# Editing a minibinder against a methylated-DNA-[protein]-cysteine S-methyltransferase

The target is methylated-DNA-[protein]-cysteine S-methyltransferase from Thiohalomonas denitrificans.

Target sequence: MSAISFDAVISTPLPGSWRVGFGLQAGRLSTLDFLPPRTPLVASGRPEVQRIAELLTDYFQDPHTTLRRIPLAPARTPFQARVRELMSAIPVGQTRSYGELAGQLRTASRAVAGACRANPVALVVPCHRVVSVSGPGGFMGAVDGPPLELKAWLLKHESV

Starting binder: DEELEQLVGRLLFFFKINGISPKEQIELFIEDLEVLREHLDYSDDELEEIEKIFIKKFKEENQ

The predicted pose of the binder on its target:
């Protein structure tokens, strides 16, 4: 059981040829994940899926493309909904720390970090705009590899 | 089941995209289990499955 189904998988200009897969639930975007290179592309005949794929493609060409117009499936809990709102409010080209979001929610940084990590809709809910700071657990240290390059690429893409 | 597989995949991906060492990933995963229970309403049965999936994927990625 290694197959995870998506309604669409599209190519992207991300480093390492990473792809994006996404799925809808009742016509609303419920999942969006970054996928390894060579994950099979999946096209859809469904107009609502095609429209989201077009918006994502537009975003990769122009970071100011507004992805907030994409309707989202409901968050699992009110807490997750609040974290989602705060992440989505981070403007293109800006970042926030987990501590900053935790302050706005009057909660612990680890609770915010966990909710950000569990975000089922990457990119559209811009978890990449939340960056590590001296918060809970070791976000410190140098690492490299394709996933780290993805976040850096997205932030640079959005800074121009 | 598929949903829980996707969740664990996101946690592991997030650790990698933020440069988290394998040792720290285990520590943060334990913290994330508490958040999943307390703030995201995952049941004890779901958390048990999440742990099993994590261990399997973590071993596969760190061989």
């Amino acid at each position: 059981m290694s197959a995870i189904s998506f309604d669409a998988v599209i190519s992207t200009p991300l480093p390492g040829s990473w792809r994006v897969g996404f799925g809808l639930q009742a016509g609303r975007l419920s999942t969006l994940d970054f996928l390894p290179p060579r994950t099979p592309l999946v096209a859809s005949g469904r107009p609502e899926v095609q429209r989201i794929a077009e918006l994502l493609t537009d975003y990769f060409q122009d970071p100011h493309t507004t992805l907030r117009r994409i309707p989202l499936a409901p968050a699992r809990t009110p807490f997750q909904a609040r974290v989602r709102e705060l992440m989505s409010a981070i403007p293109v080209g800006q970042t926030r720390s987990y501590g900053e979001l935790a302050g706005q929610l009057r909660t612990a940084s680890r609770a915010v970090a966990g909710a950000c990590r569990a975000n089922p809709v990457a990119l559209v809910v811009p978890c990449h705009r939340v960056v590590s700071v001296s918060g809970p657990g070791g976000f410190m240290g140098a690492v490299d590899g394709p996933p780290l390059e993805l976040k850096a690429w997205l932030l640079k893409h959005e800074s121009v | 089941d598929e949903e829980l597989e996707q969740l664990v995949g996101r946690l592991l991906f997030f650790f990698k995209i933020n440069g988290i060492s394998p040792k720290e990933q285990i520590e943060l995963f334990i913290e994330d289990l508490e958040v999943l229970r307390e703030h995201l309403d995952y049941s004890d049965d779901e958390l048990e499955e999440i742990e099993k999936i994590f261990i399997k994927k973590f071993k596969e990625e760190n061989q």

Every structure and outcome here is a computed prediction, untested by experiment.

## Phe13Met + Glu46Ile

Binder Phe13, in helix 1, rests against target Trp18, Phe34 and Leu150, while Glu46, in helix 3, forms a salt bridge with target Arg76. With both edits, predicted binding appears greatly diminished. The mutant cannot be placed reliably. Losing the ring's packing or the charge pair could be responsible.

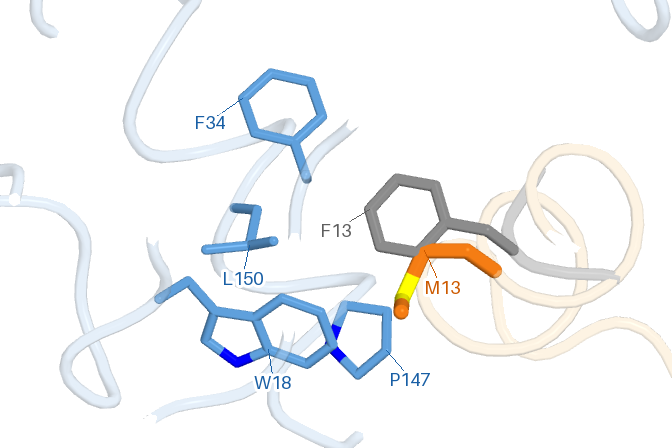
Phe13Met overlaid on the earlier pose, with the old side chain gray, the new one orange and target Trp18, Phe34 and Leu150 blue. These views use one predicted model apiece and draw its polar contacts as dashes; the text counts only contacts that most of the models share.

## Gln6Leu + Leu11Ile

In helix 1, Gln6 touches target Ile4 and Leu11 touches target Arg117. We'd expect this mutant to bind more strongly than the starting design, and both edits carry forward. Each keeps its partner, and binder Phe14 gains target Cys116. The branched isoleucine may seat the helix differently, though either edit could contribute.

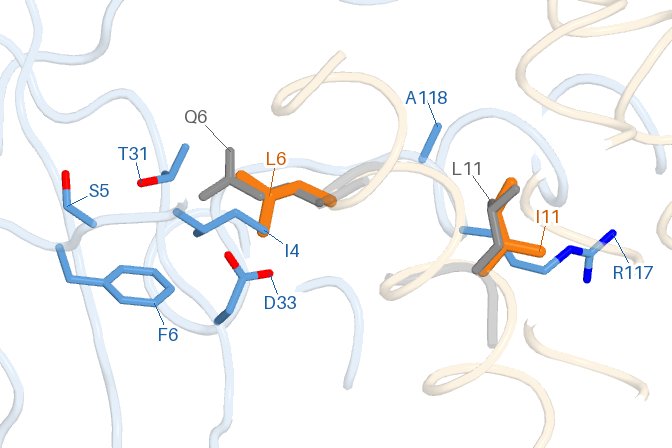
Gln6Leu + Leu11Ile near target Ile4 and Arg117.

## Asp41Gln + Tyr42Trp

In the binder's loop, Asp41 hydrogen-bonds through its backbone to target Arg76 and touches Thr77, while Tyr42 lies against Arg76. On a quick pass, the pair seems to hurt predicted binding. These contacts persist, but binder Arg10 loses its packing against target Asp33. Removing an acid near Arg76 or enlarging the ring may be unfavorable.

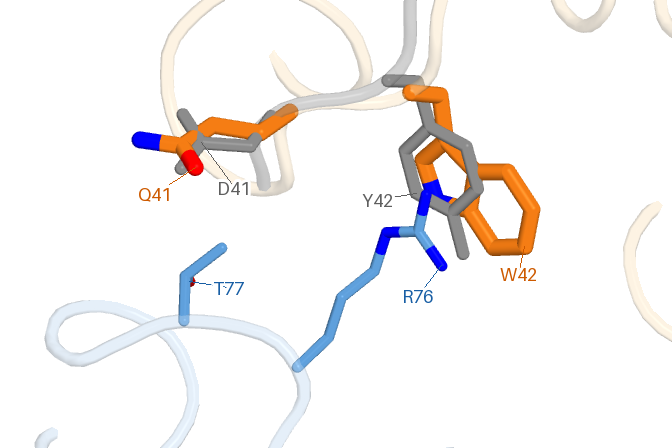
Asp41Gln + Tyr42Trp beside target Arg76 and Thr77.

## Phe15His + Asp32Glu

Both positions meet target Arg117, Phe15 by packing and Asp32, from helix 2, by a salt bridge. With these edits, modelled binding appears diminished. Glu32 keeps the bridge and reaches target Gly114, but His15 only grazes Arg117. The smaller, more polar ring may cover the arginine less well.

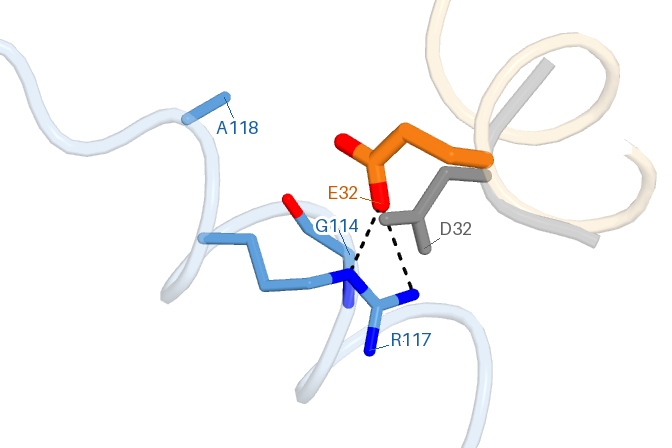
Asp32Glu with target Gly114 and Arg117.

## Glu2Phe + Ile11Glu

Glu2 touches target Ile4 and hydrogen-bonds to the Ser5 backbone, while Ile11 lies against target Arg117. We'd expect much weaker binding than for the best design so far. The pose shifts, neither new residue holds a contact, and binder Arg10, Phe14 and Met15's predecessor-free surroundings aside, packing is lost at Arg10, Phe14 and Phe15. Position 11 probably needs a nonpolar group, even beside an arginine.

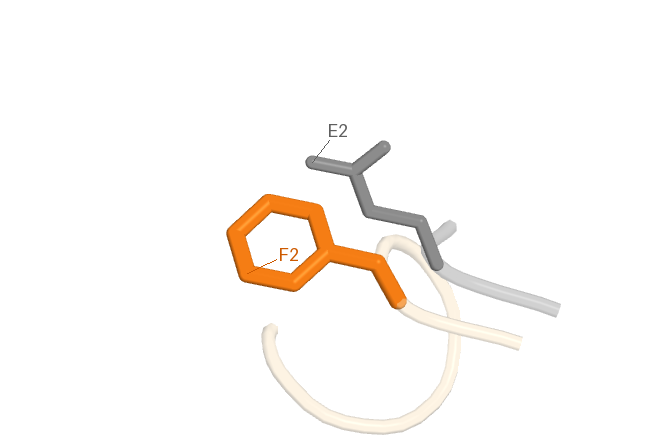
Glu2Phe, with the old binder overlaid on the new pose and no target residue close enough to draw.

## Ile11Leu + Phe13Tyr

Ile11 contacts target Arg117, and Phe13 sits among target Trp18, Phe34 and Leu150. At first look, these edits seem to hurt predicted binding badly. Leu11 still meets Arg117, but Tyr13 keeps only Trp18. Its hydroxyl may suit this nonpolar patch poorly, and restoring Leu11 may add to the loss.

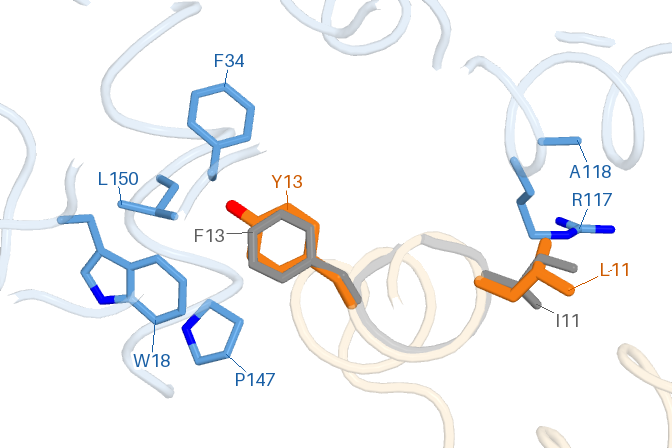
Ile11Leu + Phe13Tyr with target Trp18, Phe34, Arg117 and Leu150.

## Arg10Leu + His39Phe

Arg10 forms a salt bridge with target Asp33 and touches Pro120. His39, in helix 2, contacts target Phe79 and Ala111, and its backbone bonds to Thr77. With both replaced, predicted binding appears sharply diminished. No dependable pose emerges, plausibly because leucine cannot pair with Asp33, though Phe39 may contribute.

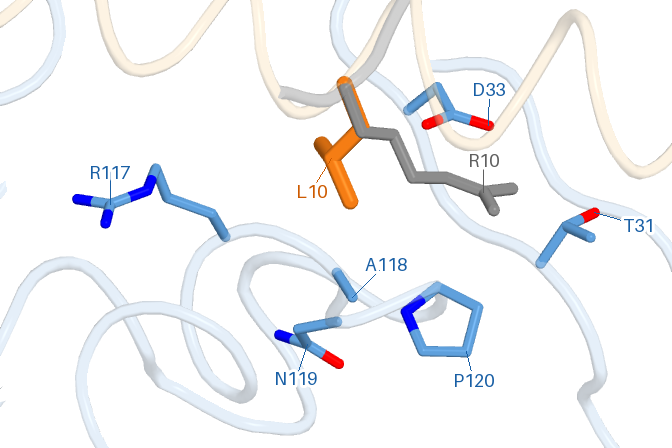
Arg10Leu overlaid on the earlier pose, near target Asp33 and Pro120.

## Glu2Gln + Lys57Glu

Glu2 meets target Ile4 and the Ser5 backbone, while Lys57, in helix 3, has no lasting target contact. We'd expect binding on par with the best design so far, which stays. Gln2 keeps Ile4 without the hydrogen bond, and Glu57 remains uninvolved. That bond looks dispensable.

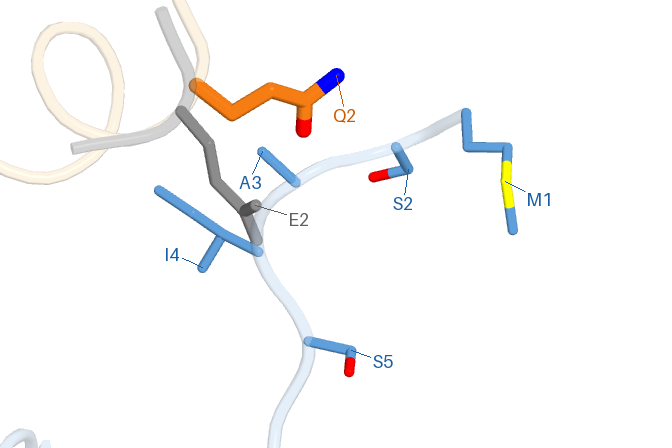
Glu2Gln beside target Ile4 and Ser5.

## Phe15Met + Ile17Met

In helix 1, Phe15 covers target Arg117 and Ile17 touches target Pro147. A quick pass suggests these edits help predicted binding, and both carry forward. Met15 keeps Arg117, and Met17 spans Pro147 and Lys151. Binder Phe13 also gains target Pro147, and Phe14 gains Cys127. Flexible nonpolar chains may let the helix settle more snugly, though neither edit is tested alone.

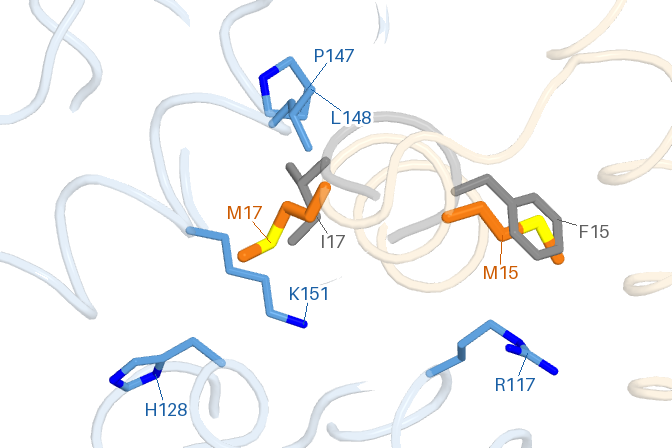
Phe15Met + Ile17Met with target Arg117, Pro147 and Lys151.

## Asp41Lys + Tyr42Glu

Asp41 and Tyr42 both engage target Arg76, and Asp41 also touches Thr77. With these edits, modelled binding appears greatly diminished. The mutant's position is uncertain. Lysine could repel Arg76, while glutamate removes the ring that lay against it.

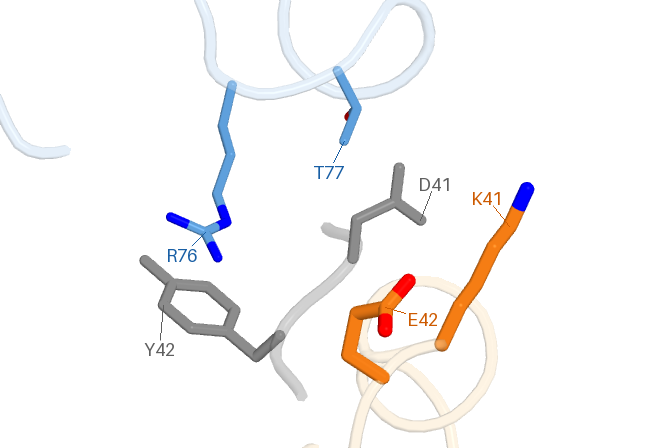
Asp41Lys + Tyr42Glu overlaid on the earlier pose, beside target Arg76 and Thr77.

## Leu28Asp + Tyr42Val

Leu28, in helix 2, only brushes target Arg117, while Tyr42 rests on target Arg76. We'd expect weaker binding than for the best design so far. Asp28 remains marginal, and Val42 hardly reaches Arg76. Binder Met17 and Glu31 gain target Phe34 and Arg110, respectively, but Glu2 and Asp41 lose packing. Valine may be too short to replace the ring.

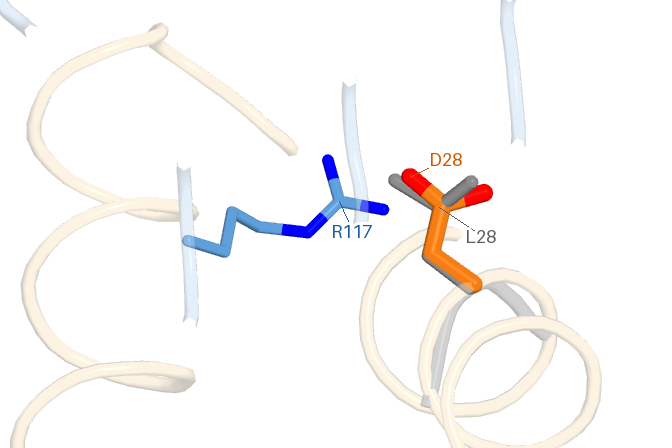
Leu28Asp near target Arg117.

## Glu2Ser + Tyr42Glu

Glu2 contacts target Ile4 and Ser5, and Tyr42 contacts target Arg76. On first inspection, the pair seems to hurt predicted binding severely. Ser2 just skims Ile4, while Glu42 forms a salt bridge with Arg76. Since position 2 tolerated glutamine, the likelier explanation is that a charge pair cannot replace tyrosine's packing.

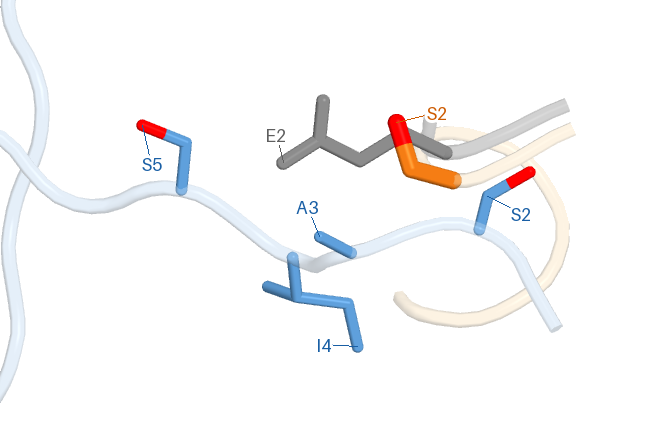
Glu2Ser near target Ile4 and Ser5.

## Leu6Asn + Lys16Leu

Leu6 touches target Ile4, and Lys16, further along helix 1, touches target Pro147. With these edits, predicted binding appears essentially unaffected, and neither is kept. Asn6 disengages, Leu16 retains Pro147, and binder Met17 gains target Phe34. Binder Glu2 loses its hydrogen bond and Arg10 its packing against Asp33. Either both positions are permissive or the effects cancel.

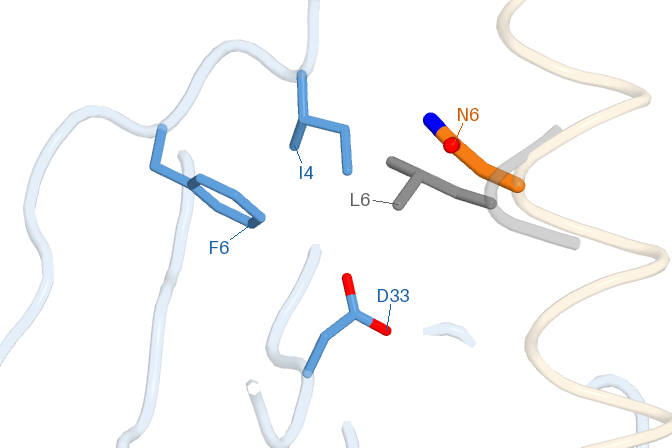
Leu6Asn near target Ile4, Phe6 and Asp33.

## Arg10His + Ile11Phe

Arg10 pairs with target Asp33 and touches Pro120, while Ile11 meets target Arg117. We'd expect far weaker binding than for the best design so far. The prediction yields no trustworthy placement. Histidine is shorter and mostly neutral, so it probably cannot maintain the bridge, and phenylalanine may crowd the interface.

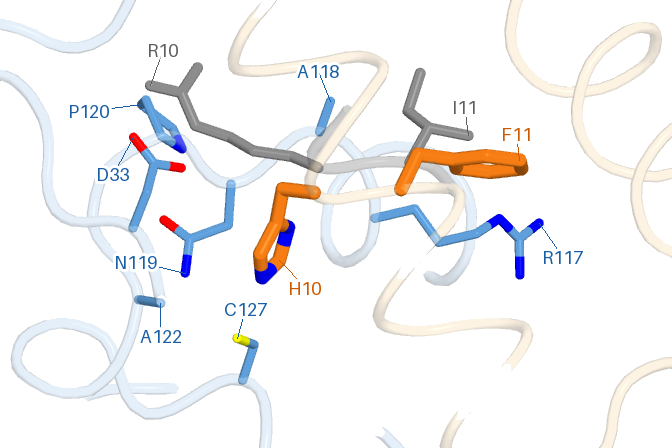
Arg10His + Ile11Phe overlaid on the earlier pose, with target Asp33, Arg117 and Pro120.

## Asn18Leu + His39Trp

Binder Asn18 hydrogen-bonds to target Lys151 and, backbone to backbone, to Gly138. His39 meets target Thr77, Phe79 and Ala111. At a glance, these edits seem to hurt predicted binding. Trp39 keeps all those partners, whereas Leu18 trades its bonds for contact with target Tyr98. The lost polar bonds are the more visible cause, though tryptophan's bulk may also matter.

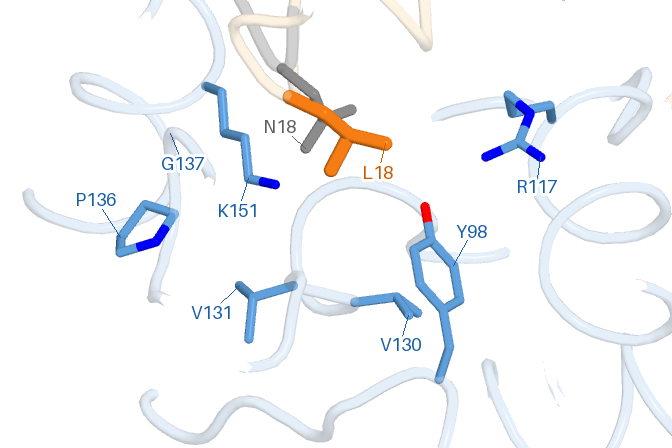
Asn18Leu with target Tyr98 and Lys151.

## Met17Ser + Asp32Gly

Met17 lies across target Pro147 and Lys151, and Asp32 pairs with target Arg117. With both edits, modelled binding appears sharply diminished. No reliable pose results. Serine offers little packing surface, while glycine removes the charge and may loosen helix 2.

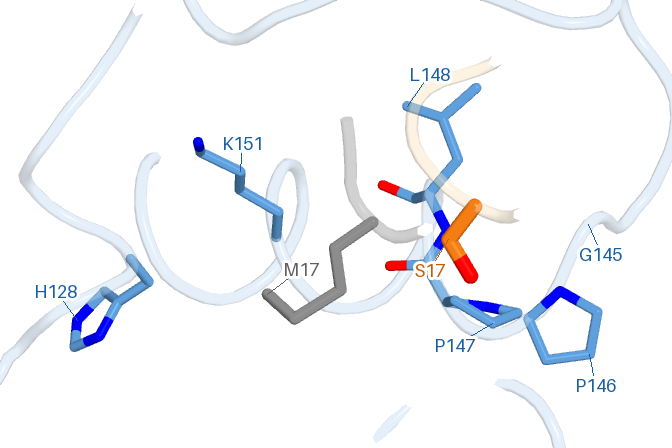
Met17Ser overlaid on the earlier pose, near target Pro147 and Lys151.

## Arg10Asn + Leu40Phe

Arg10 engages target Asp33 and Pro120. Leu40, ending helix 2, touches target Gln80 and bonds through its backbone to Arg76. We'd expect much weaker binding than for the best design so far. As with every Arg10 replacement tried, the pose is unresolved. That implicates the salt bridge, although Phe40 could also fit poorly.

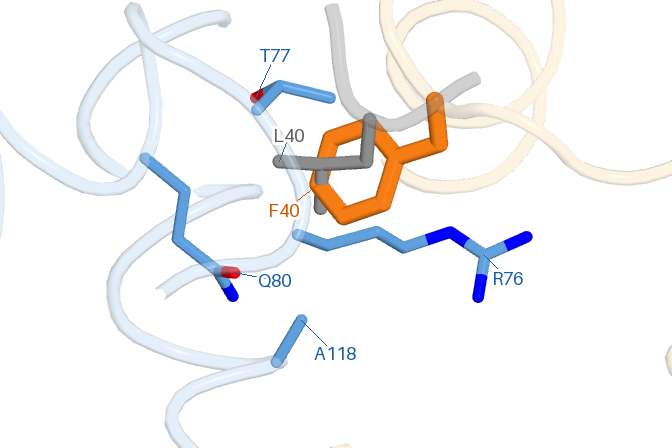
Leu40Phe overlaid on the earlier pose, with target Arg76 and Gln80.

## Glu2Lys + Phe13Leu

Glu2 meets target Ile4 and Ser5, while Phe13 contacts target Trp18, Phe34, Pro147 and Leu150. On a quick pass, the pair seems neutral for predicted binding, and it is not kept. Lys2 moves to target Ala3. Leu13 loses only Leu150, which binder Met17 picks up. Position 13 apparently needs no aromatic ring, at least with Met17 nearby.

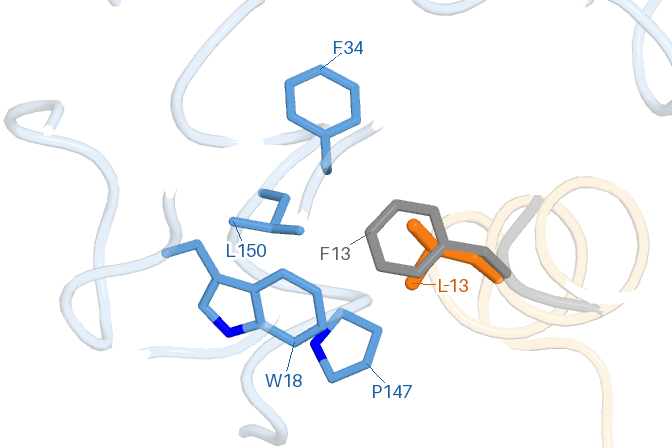
Phe13Leu among target Trp18, Phe34, Pro147 and Leu150.

## Glu5Met + Glu46Trp

Glu5, in helix 1, only grazes target Ile4, while Glu46 forms a salt bridge with target Arg76. With these edits, predicted binding appears greatly diminished. Neither new residue holds a target contact. Because Glu5 was marginal, the lost bridge is the likelier cause, consistent with the mutant containing Glu46Ile.

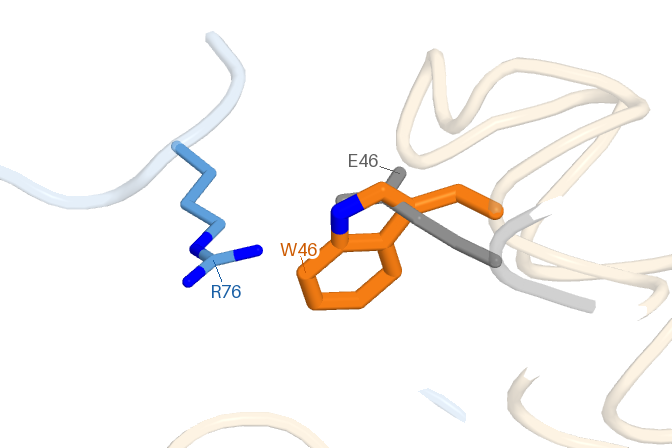
Glu46Trp near target Arg76.

## What this target wants from a binder

The best design overall carries Gln6Leu + Leu11Ile + Phe15Met + Ile17Met. It has a confidently modelled interface and is predicted to bind far better than the starting design.

Final binder: DEELELLVGRILFFMKMNGISPKEQIELFIEDLEVLREHLDYSDDELEEIEKIFIKKFKEENQ

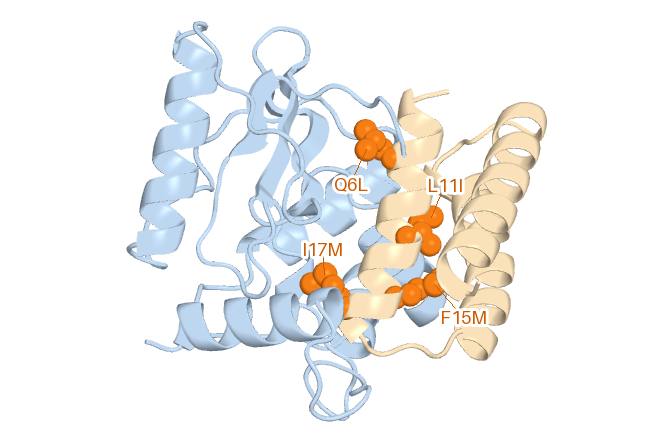
The final complex, with the target pale blue, the binder pale orange and side chains that differ from the start as orange spheres.

Because edits came in pairs, individual preferences are inferences. The predictions favor a nonpolar face on binder helix 1: Ile11 and Met15 against target Arg117, Phe14 against Tyr98, Cys116, Arg117 and Cys127, and Met17 across Pro147 and Lys151. Binder position 13 suits phenylalanine or leucine beside target Trp18 and Phe34.

Around that face, they favor keeping three salt bridges: binder Arg10 with target Asp33, binder Asp32 with target Arg117, and binder Glu46 with target Arg76. They also favor hydrogen-bonding Asn18 near target Lys151, and Asp41 and Tyr42 beside Arg76. Binder His39 and Leu40 never improved on replacement, while positions 2, 6, 16 and 57 look more forgiving.

The predictions argue against polar substitutions on the nonpolar face, nonpolar replacements for the charge pairs, and exchanging Tyr42 for an acid, even one that forms a new salt bridge.